Scientist: The target is a bacterial mRNA interferase, with this sequence: MKEQFDIWLVNLNPARGTEPGKIRPSVIIQTNLLNQVGHPSTLICPITSQISEDENILRVKVDQKETGLDQDSEILVDQIRALDNRRFLEKLGKISKEKALELQEKLKALMDF

The starting design is a 74-residue minibinder: SESAEELEEELLEMVAEQSIKVNEEAREKLEEARARGDEEGEDLVEFFMVMAQLFFMFAAERIEESLERRRRRS

In silico complex, binder last:
């Protein structure tokens, strides 16, 4: 079962606008309260291996050894997608509790316009 | 009280049900926009779906927090 803060390989094809369609890792941000009731889509943030040098409220750094990813990466906090559940391919791992807390704080800050 | 807890449990169920319903209806609108080649409409529906699911997620979490507080009092 998909759970909040799991990392999954997801199918983002086809490409739309300026966003490349790709098969990429993503972290689930959707609450388990919705995941457990058969909700047909799941909120995610994509993950990129293109590390920014500057600290950025829109990114959360995640380590290779904490997550099981192939390399150190960043969560793209502002690129939230609601993906059809059929687009979830393979569970890769999960983010640490420390990074989950940071992600939640940044998501709340993003919603506080 | 049991009646307040029952109300909050009913609200949580309503939130989950409405989130599913809104998502299913929005997917129909997304398919309609795609069928007519309306990229702007497609983007708007996808934006709506993200915002709606965030709202329902936030609402569900708030209700669950309230339920947990009541259960700890007993």
């Amino acid at each position: 079962m998909k759970e909040q803060f799991d990392i999954w390989l997801v199918n983002l094809n086809p490409a739309r606008g300026t966003e490349p369609g790709k098969i990429r890792p993503s972290v689930i941000i959707q609450t388990n309260l919705l995941n457990q009731v058969g909700h047909p889509s799941t909120l995610i943030c994509p993950i990129t291996s293109q590390i920014s040098e500057d600290e950025n409220i829109l990114r959360v750094k995640v380590d290779q050894k904490e997550t099981g990813l192939d390399q150190d990466s960043e969560i793209l906090v502002d690129q939230i997608r609601a993906l059809d559940n059929r687009r979830f391919l393979e569970k890769l791992g999960k983010i640490s509790k420390e990074k989950a807390l940071e992600l939640q704080e940044k998501l709340k800050a993003l919603m506080d316009f | 009280s049991e009646s307040a807890e029952e109300l909050e449990e009913e609200l949580l169920e309503m939130v989950a049900e409405q989130s599913i319903k809104v998502n299913e209806e929005a997917r129909e609108k997304l398919e309609e926009a795609r069928a007519r080649g309306d990229e702007e409409g497609e983007d708007l529906v996808e934006f709506f779906m993200v915002m709606a699911q965030l709202f329902f997620m936030f609402a569900a979490e708030r209700i669950e927090e309230s339920l947990e507080r009541r259960r700890r009092r007993s």

How does it sit?

Colleague: Two binder helices meet the target. The first lays Ile20 and Asn23 against the target's His39–Pro40 loop. The second sets Val50, Gln53 and Leu54 against a patch including target Leu43, Ile80 and Met111, then runs past target Thr31 and Leu33. Salt bridges reach target Arg16 and Asp84. All structures and outcomes here are computed, not measured.

Scientist: Is the binder variant Arg27Asp/Glu39Gln/Asp43Asn worth pursuing?

Colleague: Not for binding, which is predicted to be about unchanged. Arg27 on the first helix loses its salt bridge to target Asp84. On the second, Asp43 loses its bridge to target Arg16, and Glu39 its faint contact there. These bridges seem dispensable, so the starting design stays.

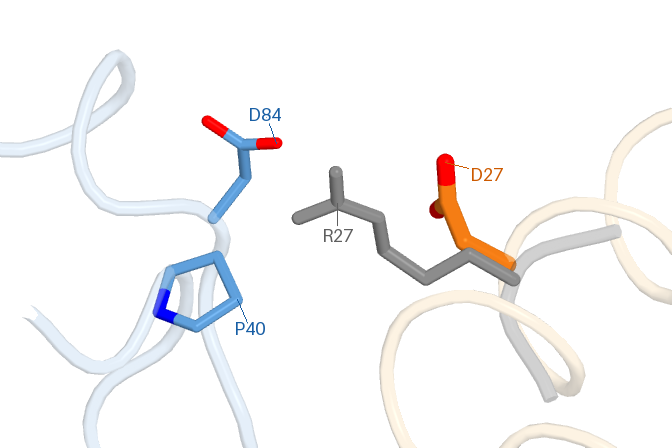
Arg27Asp near target Pro40 and Asp84, with the old side chain gray, the new one orange and target residues blue. Each close-up shows one of several predicted models, with close polar atoms joined by dashes; the description keeps to bonds found in a majority of the models.

Scientist: Imagine changing only Gln53Gly. How would affinity compare?

Colleague: Predicted affinity is higher, making this the best design so far. Gln53 hydrogen-bonds to target Gln30 and Ser41 and lies against His39 and Leu43, whereas glycine just grazes Leu43. Lost contacts don't explain a gain, but removing a bulky polar group may let the helix settle more comfortably.

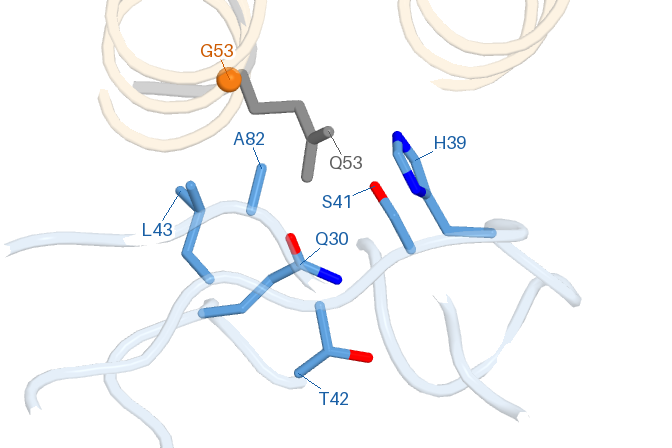
Gln53Gly among target Gln30, His39, Ser41 and Leu43.

Scientist: Is Leu54Arg a neutral change?

Colleague: No, it is predicted to be severely detrimental. Leu54 nestles among target Leu43, Ile80 and Met111, and with arginine the binder has no reliable placement. Burying a long, charged side chain in that hydrophobic patch is probably too costly.

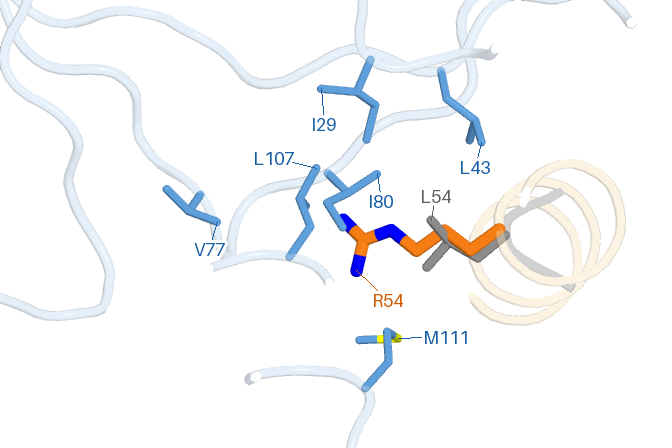
Leu54Arg laid onto the earlier design's pose, near target Leu43, Ile80 and Met111.

Scientist: True or false: Ile20Phe/Glu42Asp/Glu46Gln binds less tightly than the best design so far.

Colleague: True, and by a wide predicted margin. Phe20 keeps isoleucine's contacts with target His39 and Pro40 and adds Gly38. Asp42 turns a faint contact with target Arg16 into a salt bridge, while Gln46 loses its bridge to that arginine and only brushes target Ala82. The larger ring might fit the loop poorly, but no mutation is isolated.

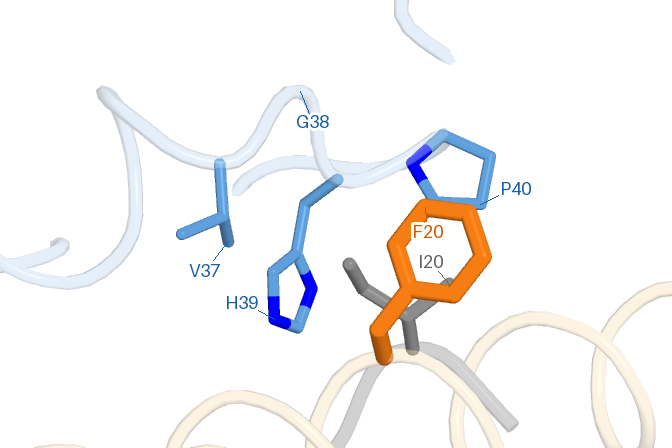
Ile20Phe beside target Val37, Gly38, His39 and Pro40.

Scientist: Is Glu46Asp/Glu64Gln worth pursuing?

Colleague: Yes, it is predicted to bind better, and both mutations carry forward alongside Gly53. The shorter Asp46 gives up the salt bridge to target Arg16. Farther along the second helix, Gln64 rests against target Leu33 as glutamate did. A neutral amide may suit that hydrophobic neighbor better, though the contacts don't show which mutation helps.

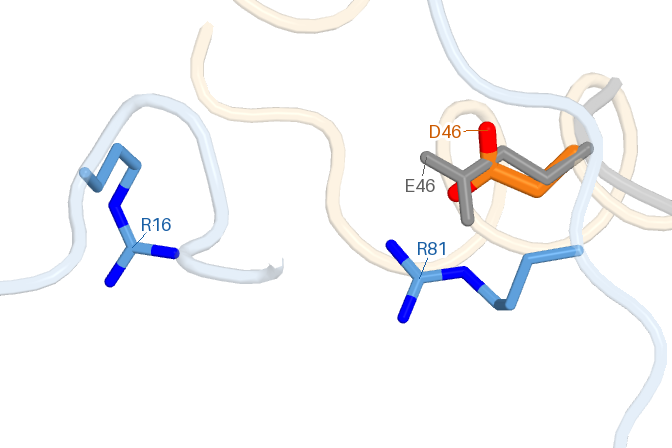
Glu46Asp near target Arg16 and Arg81.

Scientist: Suppose a variant differs from that design only by Glu24Arg/Arg34Glu. How does it compare?

Colleague: Expected affinity is comparable, so neither is adopted. On the first helix, position 24 only skims target Pro40 with either side chain. Replacing Arg34 removes a positive charge near target Arg87, which should ease repulsion, but Glu34 forms no lasting contact in this variant.

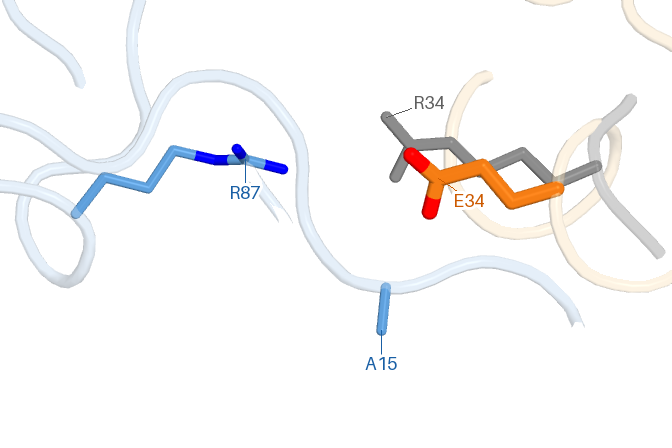
Arg34Glu near target Ala15 and Arg87.

Scientist: Is Asn23Asp/Val50Thr neutral for binding?

Colleague: No, the prediction is weaker binding. Asp23 keeps asparagine's contacts with target His39 and Pro40 and its hydrogen bond to Ser41. Thr50 still meets target Ile80 and Arg81 and adds a hydrogen bond to the Ala82 backbone, while binder Ala60 loses target Leu33. Both mutations add polarity within the interface, where shedding water may cost more than new bonds repay.

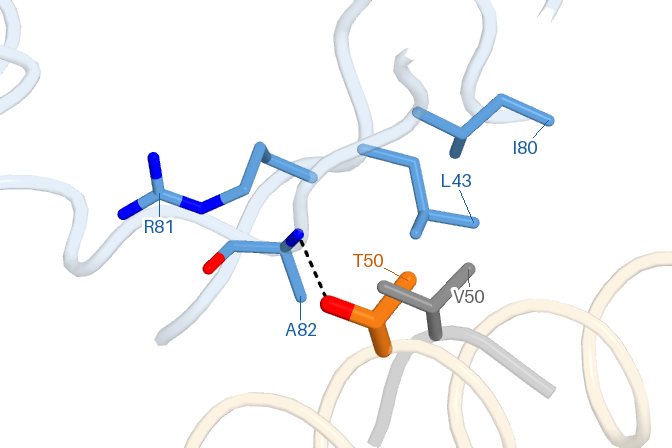
Val50Thr beside target Leu43, Ile80, Arg81 and Ala82.

Scientist: True or false: Arg34Val/Met57Glu/Phe58Leu weakens binding.

Colleague: True, it is predicted to bind far less tightly, and no dependable arrangement emerges. Beforehand, Arg34 sits near target Arg87, Met57 lies against target Gln30 and Thr31, and Phe58 meets target Met111. Putting a charge at 57 or shrinking 58 could spoil the second helix's fit, but the three effects can't be separated.

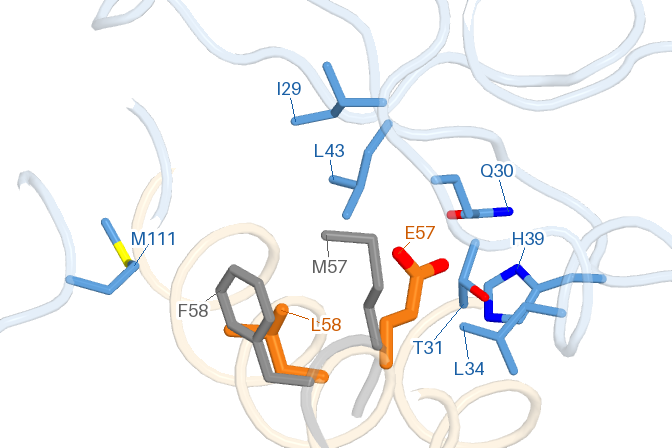
Met57Glu/Phe58Leu laid onto the earlier design's pose, near target Gln30, Thr31, Leu43 and Met111.

Scientist: Is there reason to pursue Leu7Gln/Arg27Leu/Arg34Glu?

Colleague: Yes, modelled binding improves, and all three join the best design so far. Arg27 bridged to target Asp84 but also sat near the like-charged Arg86. Leu27 instead rests against target Pro40 and Asp84. Glu34 now forms a salt bridge with target Arg87, and binder Glu31 gains one with Arg86, despite being close to Asp84. Position 7 has no lasting target contact either way. The first helix plausibly matches this positive patch better, although Arg34Glu brought no predicted gain when paired with Glu24Arg.

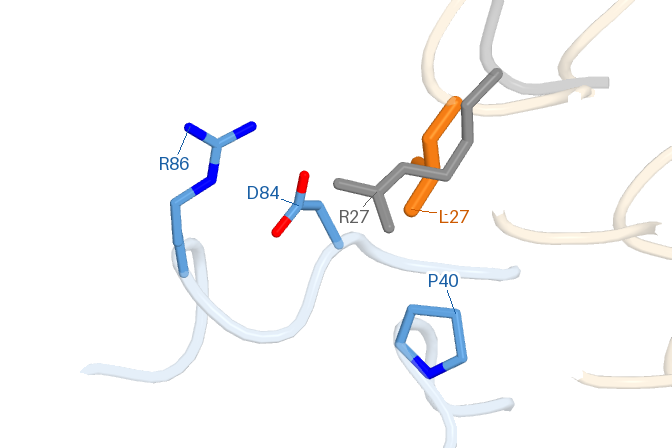
Arg27Leu near target Pro40, Asp84 and Arg86.

Scientist: Picture that design with just Gln64Tyr. What happens to affinity?

Colleague: It is predicted to stay roughly the same, so Gln64 remains. Both side chains lean against target Leu33, though binder Leu12 loses its contact with that leucine in the variant. There appears to be room for a ring, with no net benefit.

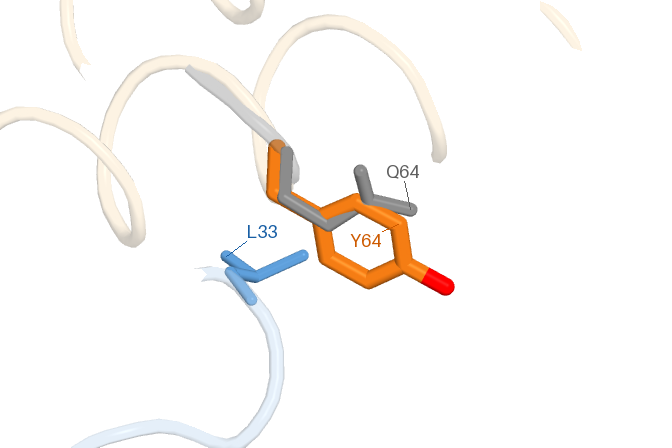
Gln64Tyr beside target Leu33.

Scientist: Would Leu27Arg/Val50Phe be neutral?

Colleague: No, it is computed to be highly detrimental, leaving the binder's position uncertain. It replaces Leu27, which lies against target Pro40 and Asp84, and Val50, which fits against target Ile80 and Arg81. Earlier designs dock with Arg27, so crowding by phenylalanine is the likelier cause, though that is an inference.

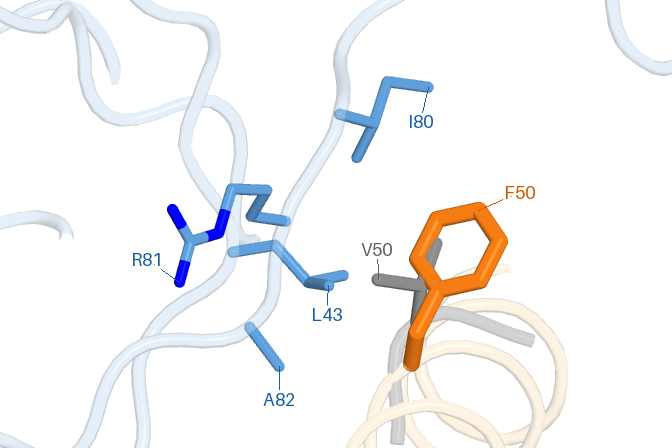
Val50Phe near target Leu43, Ile80, Arg81 and Ala82.

Scientist: True or false: Asp46Val/Phe56Leu binds less tightly than the best design so far.

Colleague: True, much less tightly in the prediction. Val46 loses aspartate's faint contacts with target Arg16 and Arg81. Leu56 meets target Leu34 more fully than phenylalanine did, yet binder Met57 loses target Gln30 and Leu43, and binder Glu61 loses target Thr31. One closer contact may come at the expense of the second helix's overall seating.

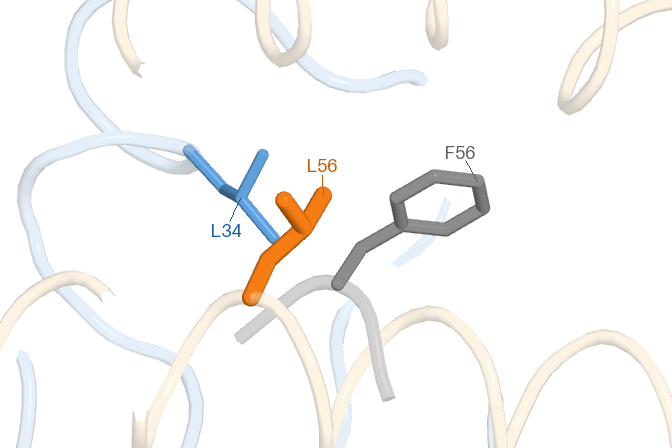
Phe56Leu beside target Leu34.

Scientist: Does Leu54Gln/Phe58Leu deserve pursuing?

Colleague: No, predicted binding is far worse, and the binder finds no convincing position. Leu54 and Phe58, a helical turn apart, both touch target Met111, with Leu54 also covering Leu43 and Ile80. As with arginine at 54, a polar group probably suits this patch badly, though the smaller residue at 58 may contribute.

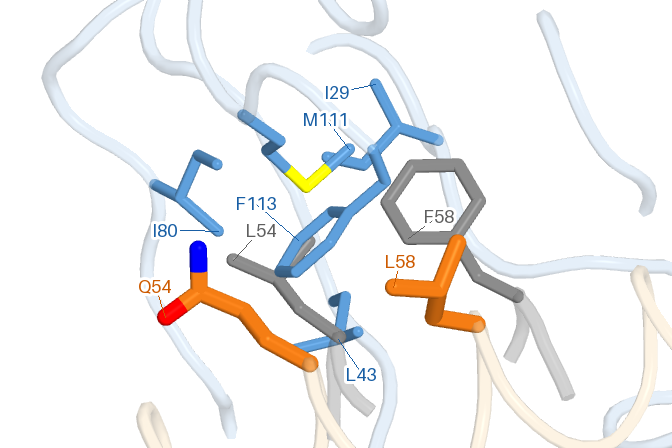
Leu54Gln/Phe58Leu near target Leu43, Ile80, Met111 and Phe113.

Scientist: Imagine Glu42Ser as the only difference. How does affinity compare?

Colleague: It is about equal in the prediction, and Glu42 stays. In the best design so far, that glutamate forms a salt bridge with target Arg16, which serine doesn't replace. The bridge evidently adds little, perhaps because water competes well for both charges.

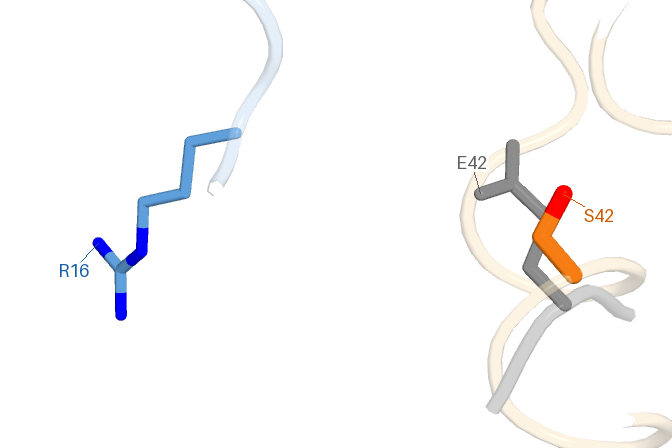
Glu42Ser near target Arg16.

Scientist: Is Glu61Leu neutral as far as binding goes?

Colleague: No, it causes a large predicted loss. Glu61 rests against target Thr31, whereas leucine only grazes Thr31 and Leu33. The whole binder shifts: its Phe58 gains target Phe113, but its Glu24 and Leu27 lose target Pro40, and Leu27 also loses Asp84. Glutamate may help hold both helices in register, which extra hydrophobicity doesn't do.

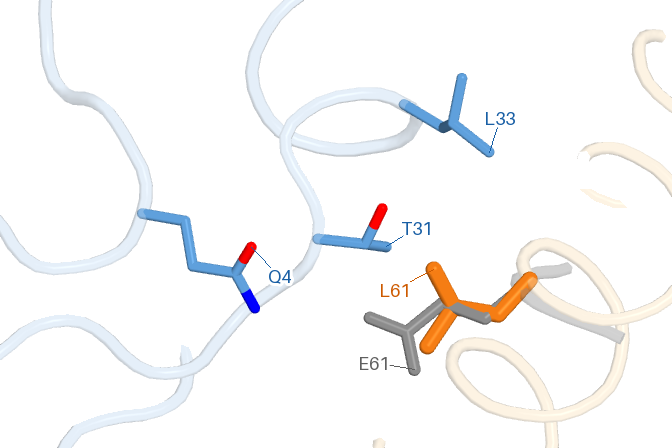
Glu61Leu near target Gln4, Thr31 and Leu33.

Scientist: True or false: Glu24Met reduces affinity.

Colleague: False; predicted binding is roughly equal, and Glu24 stays. Either side chain lies against target Pro40, although binder Leu12 loses target Leu33 in the variant. The proline probably needs only a stretch of carbon chain, which both provide.

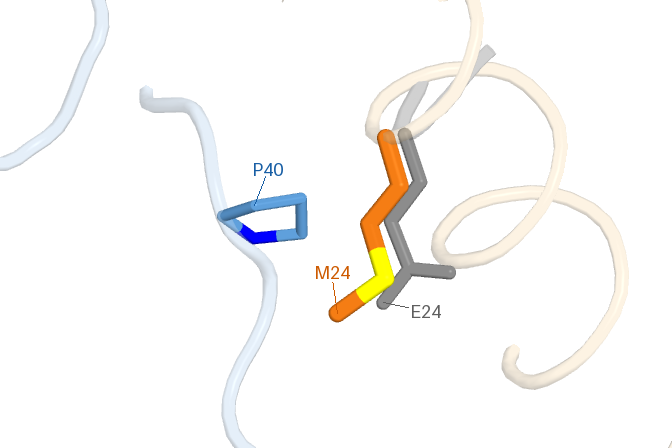
Glu24Met beside target Pro40.

Scientist: Is Glu42Gln/Asp46Glu/Phe56Leu worth pursuing for binding?

Colleague: No, it is expected to bind far worse. Gln42 swaps a salt bridge to target Arg16 for a hydrogen bond. Glu46 goes from faint contacts to salt bridges with target Arg16 and Arg81, plus a hydrogen bond to the Ala82 backbone. Leu56 again presses against target Leu34, and binder Met57 again loses target Gln30 and Leu43. Binder Glu34 also loses its bridge to target Arg87. The repeated pattern casts suspicion on Phe56Leu, but it never appears alone.

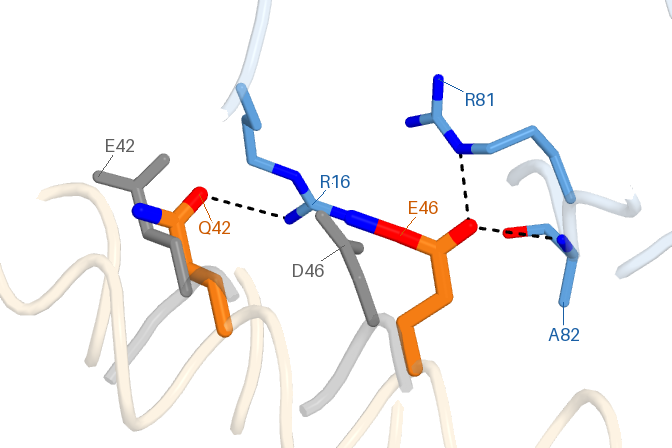
Asp46Glu/Glu42Gln near target Arg16, Arg81 and Ala82.

Scientist: Consider a version differing only by Glu42Asp/Asp46Tyr. Where does its affinity fall?

Colleague: Lower, by the prediction. Asp42 loses the bridge to target Arg16. Tyr46 trades faint contacts with target Arg16 and Arg81 for a light touch on Arg87, while binder Glu34 loses its bridge to Arg87 and binder Leu12 loses target Leu33. Since serine is tolerated at 42, the bulky tyrosine seems the likelier cause.

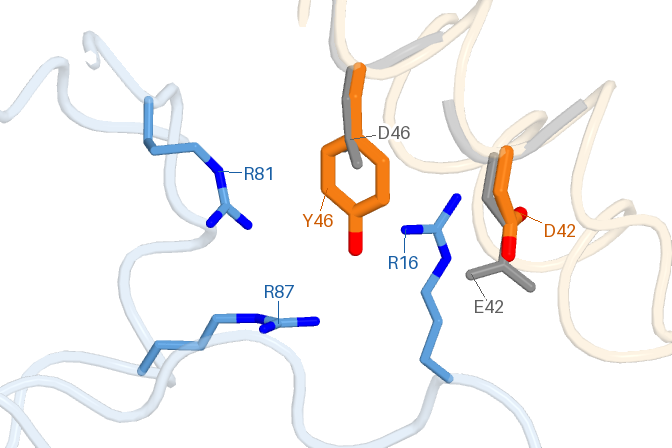
Asp46Tyr/Glu42Asp near target Arg16, Arg81 and Arg87.

Scientist: Which design is best overall?

Colleague: The one carrying Leu7Gln/Arg27Leu/Arg34Glu/Glu46Asp/Gln53Gly/Glu64Gln. It is predicted to bind far better than the start, with a confidently modelled interface. Its sequence is: SESAEEQEEELLEMVAEQSIKVNEEALEKLEEAEARGDEEGEDLVDFFMVMAGLFFMFAAERIQESLERRRRRS

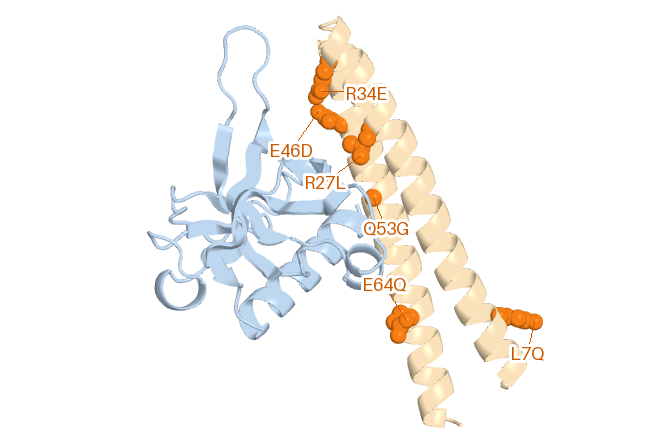
The final complex, with the target pale blue, the binder pale orange and side chains that differ from the start as orange spheres.

Scientist: What does this target want from a binder?

Colleague: The predictions favor a snug, largely nonpolar center on the second helix: Leu54 against target Leu43, Ile80 and Met111, flanked by Val50, Met57 and Phe58. Single mutations support leucine over arginine at 54, glycine over glutamine at 53, and glutamate over leucine at 61, beside target Thr31.

Combined mutations give less certain support for keeping Phe56 and a short Asp46. On the first helix, they favor Ile20, Asn23 and Leu27 along the target's His39–Pro40 loop, with acidic Glu31 and Glu34 facing target Arg86 and Arg87. Binder positions 24, 42 and 64 tolerate some variety.

The predictions argue against charged or polar groups in the hydrophobic center and, more tentatively, against aromatic rings at 20, 46 and 50. Extra salt bridges to target Arg16 are no guarantee of improvement, and preserving the fit of both helices appears to matter more.